Target, a peptidase M48 domain-containing protein from Pseudomonadota: MKYLILIILLTLNLNAKAESVPEIADPKLNDVALAIYVEGEIVILYNPNFCNMLGPLVCKFFLAHEYGHINLGHVLTGTYSAQTDLEADCWAVKNAPLLHVQAAHQHFLKDGFMGNWPHGTGVKRAERMSYCSAF

Starting minibinder, 68 residues: MVLIYVAYNLNDPKSKEKAEEKLEEIKEELKDYKDIHVYFFGKDPEKEDYVEIYAFDEDGNLIAEYKN

Predicted structure:
């Protein structure tokens, strides 16, 4: 009986998307957003100036990317790589509102061949978003 | 130029089929546009036959949509 109750709680937790975590403005963050584990709690830091420059829909996609890291367990395991960033992008594509996905896709296409993270250029990041259903 | 964004339930073949049918209806509405580009995104929604489509002109205006 104890194991059945534990299994039910674990399956309920595994079947639900993560609840929102505290989203804390950090104007000194050298990134748009970053999910971190601090004092037993997961939070998302975000740079409000970068979010303003990107616009609200694109900024929301970057937040969904961090929720991807949270839901896929990357924050607690401390695993940050090109592969886990791809997984987080695809989590965001599958779970974020389509208008956020569309805005981010257009943003990455407009970046062209510029890029500053393991996935390569903005064009390549936009292209990968279209392949996420192949996972 | 027109950019069409199409979302469907990747776990439901009927959702993708419905999305393709609605896409063709929207493309017929927009047939006077010279360049149409379509992007598909598989999603994991609660609604089994989920379909969502947005079409934008080159200025970013929403010029057609479907949402069940």
């Amino acid at each position: 009986m104890k194991y059945l109750i534990l299994i039910i709680l674990l399956t309920l937790n595994l079947n639900a998307k993560a609840e929102s975590v505290p989203e804390i403005a950090d104007p000194k963050l050298n990134d748009v957003a970053l999910a971190i584990y601090v004092e037993g709690e997961i939070v998302i830091l975000y740079n409000p100036n970068f979010c303003n420059m990107l616009g609200p829909l694109v900024c929301k996609f970057f937040l969904a990317h961090e929720y991807g890291h949270i839901n896929l367990g990357h924050v607690l395991t401390g695993t940050y790589s090109a592969q886990t960033d791809l997984e987080a992008d695809c989590w965001a594509v599958k779970n974020a509102p389509l208008l956020h996905v569309q805005a981010a896709h257009q943003h990455f296409l407009k970046d062209g061949f510029m890029g500053n993270w393991p996935h390569g250029t903005g064009v390549k990041r936009a292209e990968r978003m279209s392949y996420c259903s192949a996972f | 130029m027109v950019l069409i964004y199409v979302a469907y339930n990747l776990n439901d073949p009927k959702s993708k089929e419905k999305a393709e049918e609605k896409l063709e209806e929207i493309k017929e509405e927009l047939k006077d546009y010279k360049d149409i580009h379509v992007y598909f995104f598989g999603k994991d929604p609660e609604k089994e036959d989920y379909v969502e489509i947005y079409a934008f002109d080159e200025d970013g205006n929403l010029i057609a949509e479907y949402k069940n």

The site is largely helical, spanning target Ala92 to Leu109 together with Met129, Ser130 and Ser133. The binder lays three strands across it. Binder Phe41 sits among target Val93, Val101, His105 and Met129, while binder Ala7, Glu52 and Tyr54 gather around target Leu98. Binder Tyr5, Tyr39 and Phe56 cover the more polar stretch at target Gln102, His105 and Gln106, and the binder's loops reach target Lys94.

All structures and outcomes here come from computational prediction, so real binding may differ.

## Step 1: Y5S

Y5S, on the first strand, leaves predicted binding essentially unchanged, and the baseline stays. Binder Tyr5 lies against target Gln102 and His105 and hydrogen-bonds to His105 and Gln106; serine keeps only the Gln102 contact. New contacts from binder Tyr39 to target Leu109 and binder Phe41 to target Ser130 may compensate.

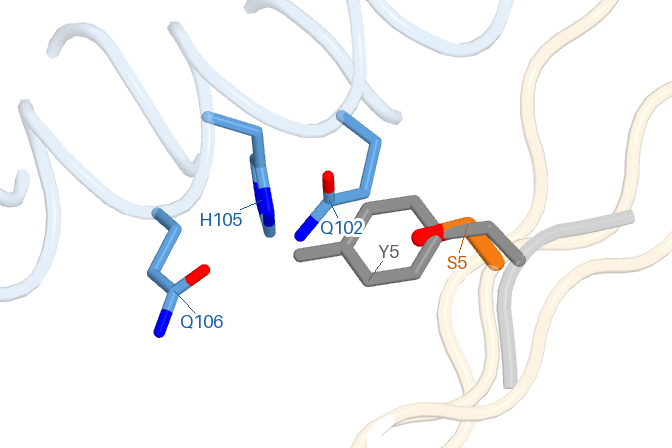
Y5S beside target Gln102, His105 and Gln106, with the old side chain gray, the new one orange and target residues blue. These views use one predicted model apiece and draw its polar contacts as dashes; only those that persist from model to model count as bonds in the text.

## Step 2: L10Y

The loop mutation L10Y brings a large predicted loss. Tyrosine touches target Lys94 as leucine does, but the binder shifts on the site, perhaps to accommodate the larger ring.

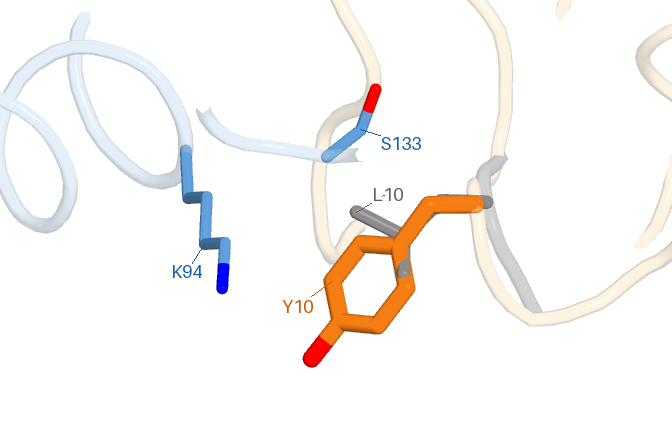
L10Y with target Lys94 and Ser133.

## Step 3: A7D and E52Y

Together, A7D and E52Y underperform badly in silico. The original residues, on the first and third strands, both contact target Leu98, and the variant has no reliable placement. A carboxylate pressed against leucine could be costly, but either mutation may be responsible.

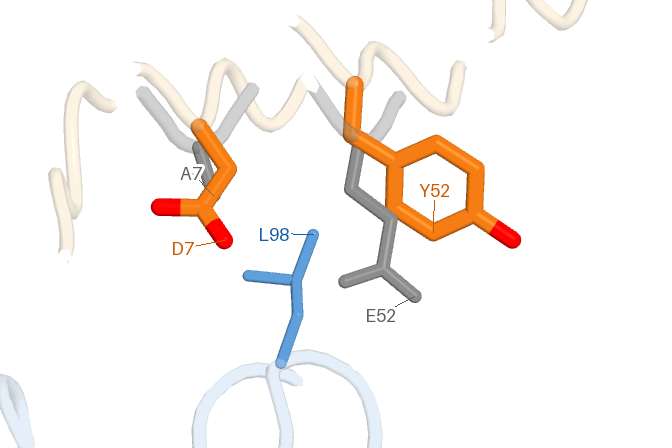
A7D and E52Y around target Leu98.

## Step 4: K43Y

With K43Y, predicted binding is sharply reduced. Binder Lys43 reaches from a loop to hydrogen-bond with the backbone of target Val93 and Ala96, and rests against Lys94. With tyrosine the docking becomes uncertain, plausibly because a rigid ring cannot replace a flexible amine donating to backbone carbonyls.

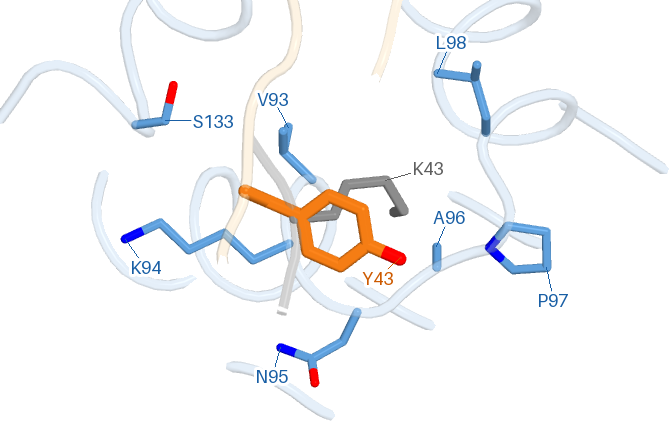
K43Y with target Val93 through Leu98, and Ser133.

## Step 5: D44S

D44S, in the same loop, gives a predicted loss. Both residues make the same backbone-to-backbone hydrogen bond with target Lys94, so the contacts do not explain it. Aspartate may help through its charge or by shaping the loop.

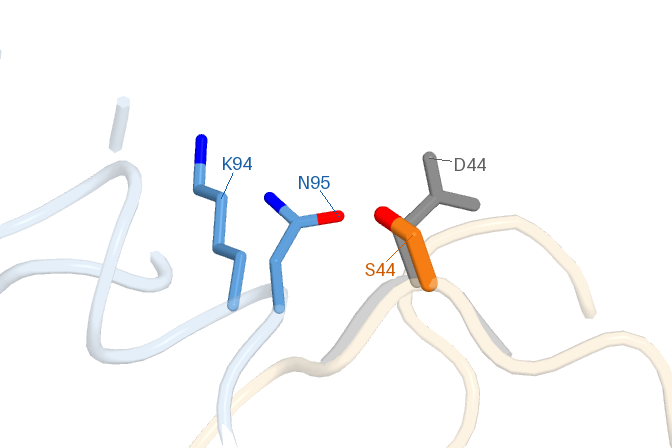
D44S beside target Lys94 and Asn95.

## Step 6: Y5L

Y5L underperforms the baseline by a wide margin in silico. Leucine cannot make tyrosine's hydrogen bonds to target His105 and Gln106, and no convincing complex emerges. Since serine also gives up those bonds at no apparent cost, the likelier problem is a branched, greasy side chain facing a polar patch.

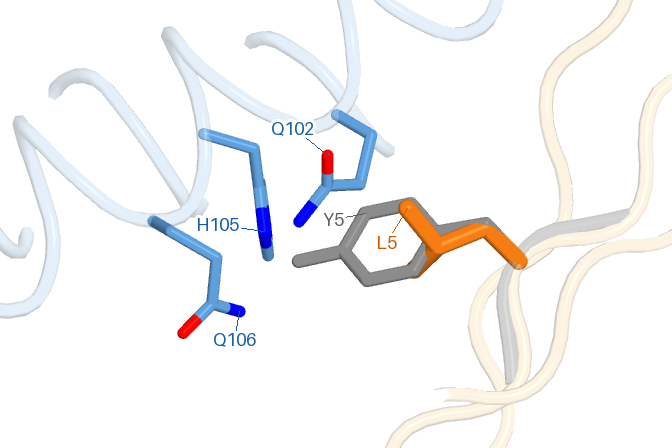
Y5L laid onto the earlier design's pose, with target Gln102, His105 and Gln106.

## Step 7: Y5F and K43F

Pairing Y5F with K43F produces a large predicted loss. The binder loses the hydroxyl that serves the target's His105 and Gln106 patch and the amine suited to the backbone of target Val93 and Ala96, and its position becomes uncertain. Step 4 suggests that a ring at position 43 could be enough to cause this.

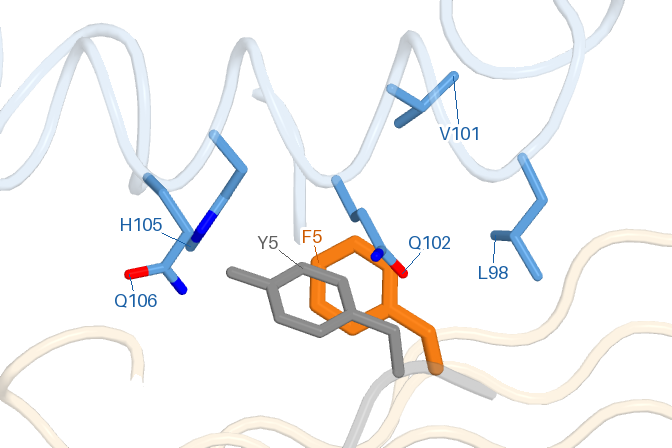
Y5F with target Gln102, His105, Gln106 and their neighbors.

## Step 8: F56Y

F56Y, on the third strand, greatly reduces predicted binding. Binder Phe56 leans on target Gln102, and although a hydroxyl seems compatible with glutamine, the variant cannot be placed reliably. The contacts offer no clear reason.

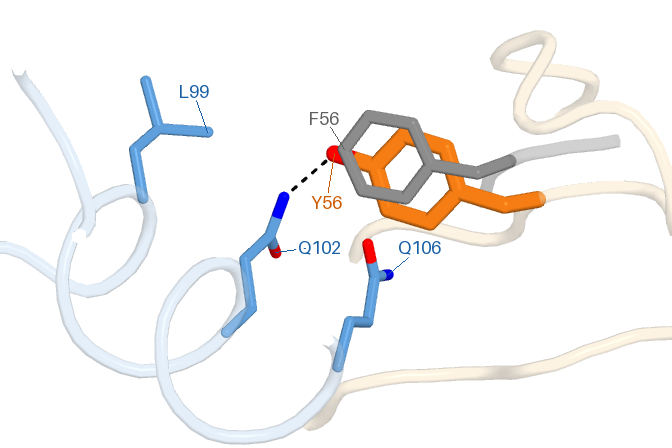
F56Y with target Leu99, Gln102 and Gln106.

## Step 9: A7E and F40Y

A heavy predicted loss follows A7E with F40Y. In the baseline, binder Ala7 meets target Leu98 and binder Phe40 only grazes target Ser130; the variant has no dependable pose. As in step 3, an acid facing Leu98 is suspect, though again it is not tested alone.

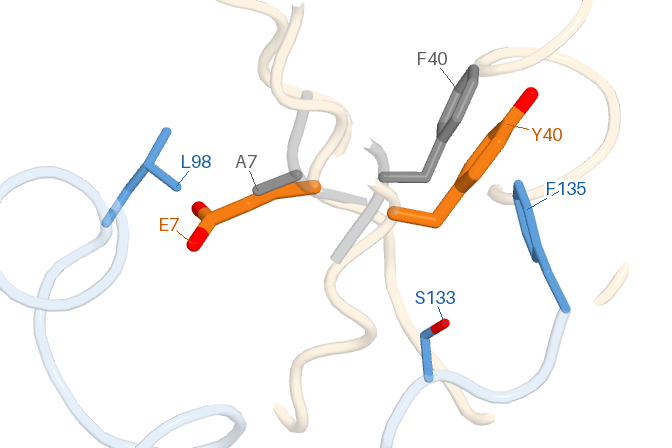
A7E and F40Y with target Leu98, Ser133 and Phe135.

## Step 10: L10P and F40I

L10P with F40I outperforms the starting design in silico and becomes the baseline. Binder Pro10 gives up leucine's contact with target Lys94, and binder Ile40, on the second strand, just brushes target Ser130 and Ser133. Binder Lys43 gains contact with target Leu98, while binder Asp44 loses its backbone bond to target Lys94.

Neither new side chain does much at the interface, so the benefit may be internal: proline restricts a loop, and isoleucine suits a strand. Their contributions cannot be separated.

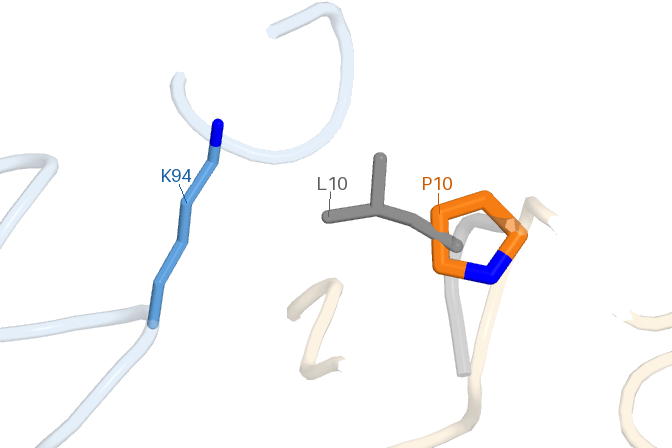
L10P with target Lys94.

## Step 11: A7V

On the new baseline, A7V causes a large predicted loss. Alanine fits against target Leu98, whereas valine leaves the complex poorly defined. Valine is nonpolar and favors strands, so the result points to a shortage of room.

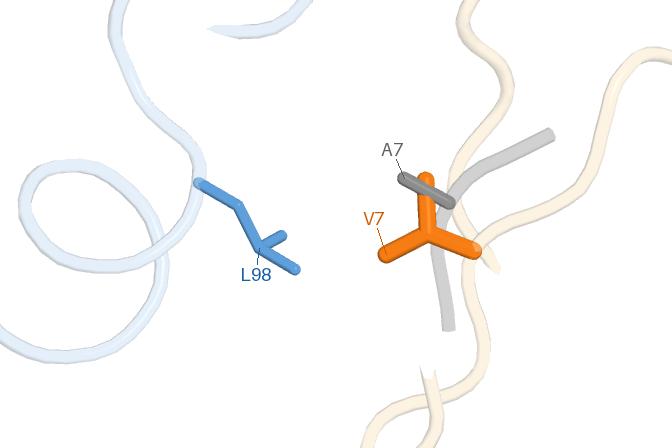
A7V next to target Leu98.

## Step 12: F41L

Predicted binding is much reduced by F41L, on the second strand. Phenylalanine spans target Val93, Val101, His105 and Met129, while leucine reaches only Leu98 and Val101. Binder Leu3 picks up target Gln106, but binder Tyr5 loses its hydrogen bond there. The broad ring appears necessary to cover this mostly hydrophobic patch.

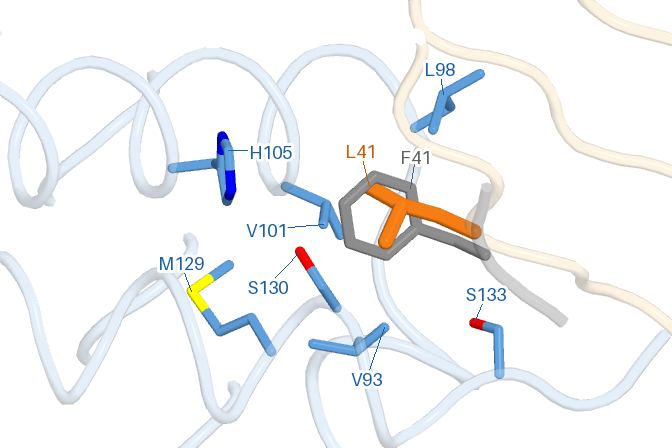
F41L amid target residues including Val93, Leu98, Val101, His105 and Met129.

## Step 13: Y39T and F41L

Y39T combined with F41L strongly underperforms in silico. The pair removes second-strand rings that lie against target His105, and no trustworthy pose remains. F41L is already damaging alone, so the cost of threonine is unclear.

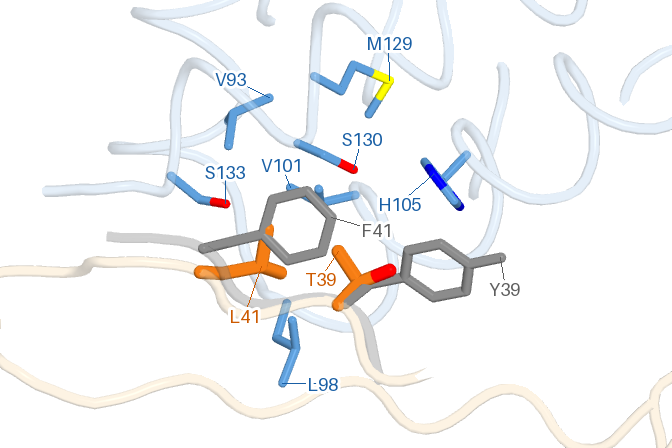
F41L and Y39T with target residues including Val93, Val101, His105 and Met129.

## Step 14: Y5F and Y54W

Y5F plus Y54W yields a large predicted loss. Binder Tyr5 hydrogen-bonds to target His105 and Gln106, and binder Tyr54 covers target Leu98 and Leu99. With both replaced the docking is unresolved, which could reflect the missing hydroxyl at position 5, the bulkier indole at 54, or both.

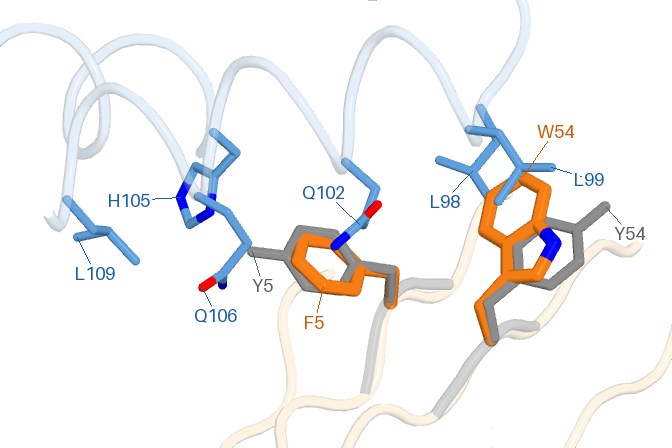
Y5F and Y54W laid onto the earlier design's pose, with target residues including Leu98, Leu99, His105 and Gln106.

## Step 15: Y39F and F41H

With Y39F and F41H, predicted binding is severely reduced. Both original rings contact target His105, and the variant's placement is uncertain. Polar histidine seems a poor substitute among target Val93, Val101 and Met129, although the lost hydroxyl of binder Tyr39 may also matter.

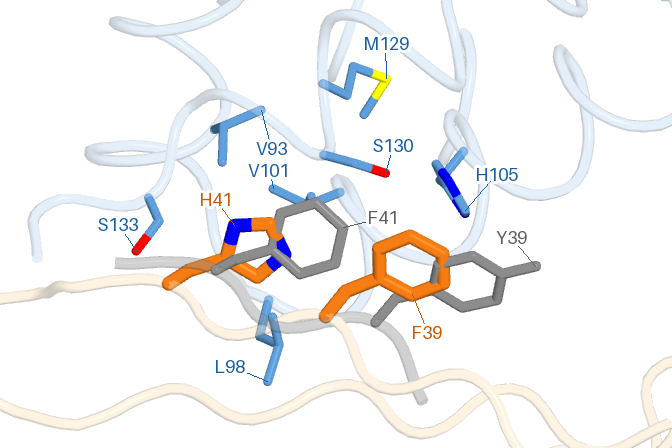
F41H and Y39F with target Val93, Val101, His105, Met129 and nearby residues.

## Step 16: E52R and Y54I

The third-strand pair E52R and Y54I underperforms by a long way in silico. Both positions still touch target Leu98, and isoleucine keeps target Leu99 and adds Gln102. Binder Asp44 regains its backbone bond to target Lys94, while binder Lys43 leaves target Leu98. These modest changes do not account for the loss; the charge reversal or the missing ring might.

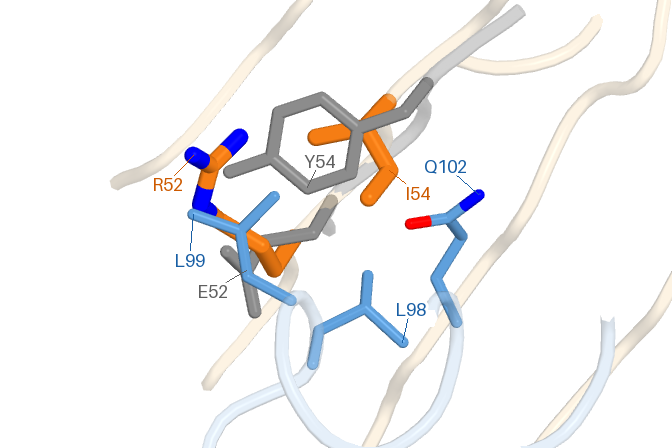
E52R and Y54I with target Leu98, Leu99 and Gln102.

## Step 17: A7G

A7G delivers a predicted gain and is carried into the baseline. Glycine only skims target Leu98, where alanine sits against it. Binder Asp44 recovers its backbone bond to target Lys94, and binder Lys43 stops resting on target Lys94 and Leu98 but keeps its hydrogen bonds. Removing the methyl may let the sheet settle around Leu98, which fits the losses in every variant with a larger residue here.

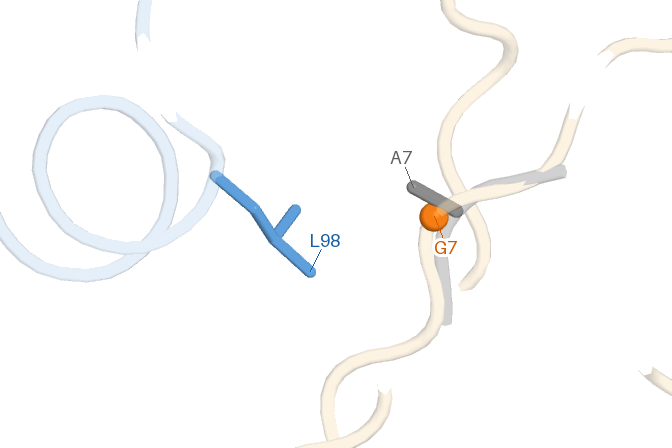
A7G next to target Leu98.

## Step 18: E20L and H37T

E20L with H37T results in a large predicted loss. Neither binder Glu20, on the helix, nor binder His37, on the second strand, makes lasting contact with the target. Leucine stays clear too, but threonine meets target Asn30, the binder moves, and its Tyr5 no longer lies against target Gln106. Which mutation drives the shift is unclear.

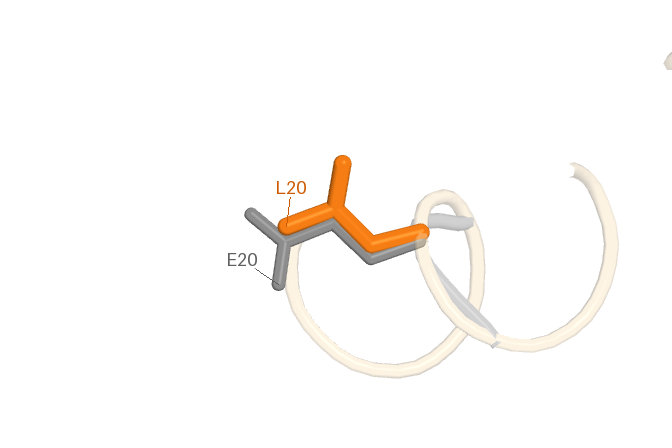
E20L with the old binder laid onto the new pose and no target residue close enough to draw.

## The resulting design

The best design is that of step 17, carrying A7G, L10P and F40I. It far outperforms the start in silico, and its interface is predicted with confidence.

Final sequence: MVLIYVGYNPNDPKSKEKAEEKLEEIKEELKDYKDIHVYIFGKDPEKEDYVEIYAFDEDGNLIAEYKN

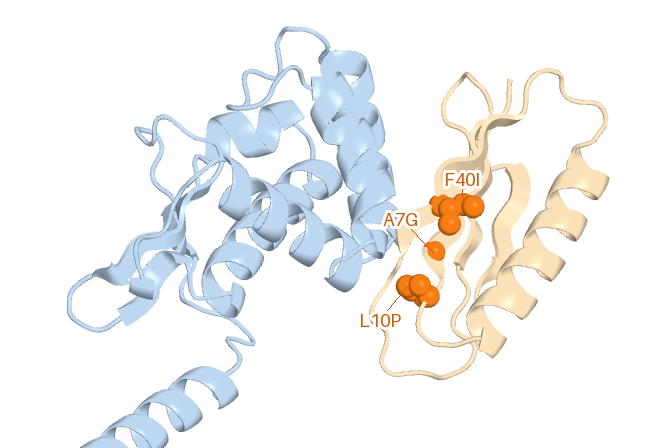
The final complex, with the target pale blue, the binder pale orange and side chains that differ from the start as orange spheres.

## What this target wants

The predictions favor a sheet with phenylalanine at binder position 41, covering target Val93, Leu98, Val101, His105, Met129 and Ser130. In the following loop they favor Lys43, bonding to the backbone of target Val93 and Ala96, and aspartate over serine at 44. Target Leu98 appears to need space: glycine does best at binder position 7, with Glu52 and Tyr54 alongside.

Along the polar stretch from target Gln102 to Gln106, the favored binder keeps Tyr5, Tyr39 and Phe56, although serine is tolerated at 5. Binder Pro10 and Ile40 help as a pair despite little direct contact.

The single changes to avoid, by these predictions, are valine at 7, leucine at 5 or 41, and tyrosine at 10, 43 or 56. Acids at 7, histidine at 41 and replacements at 39, 52 or 54 are also suspect, but that evidence comes only from paired mutations.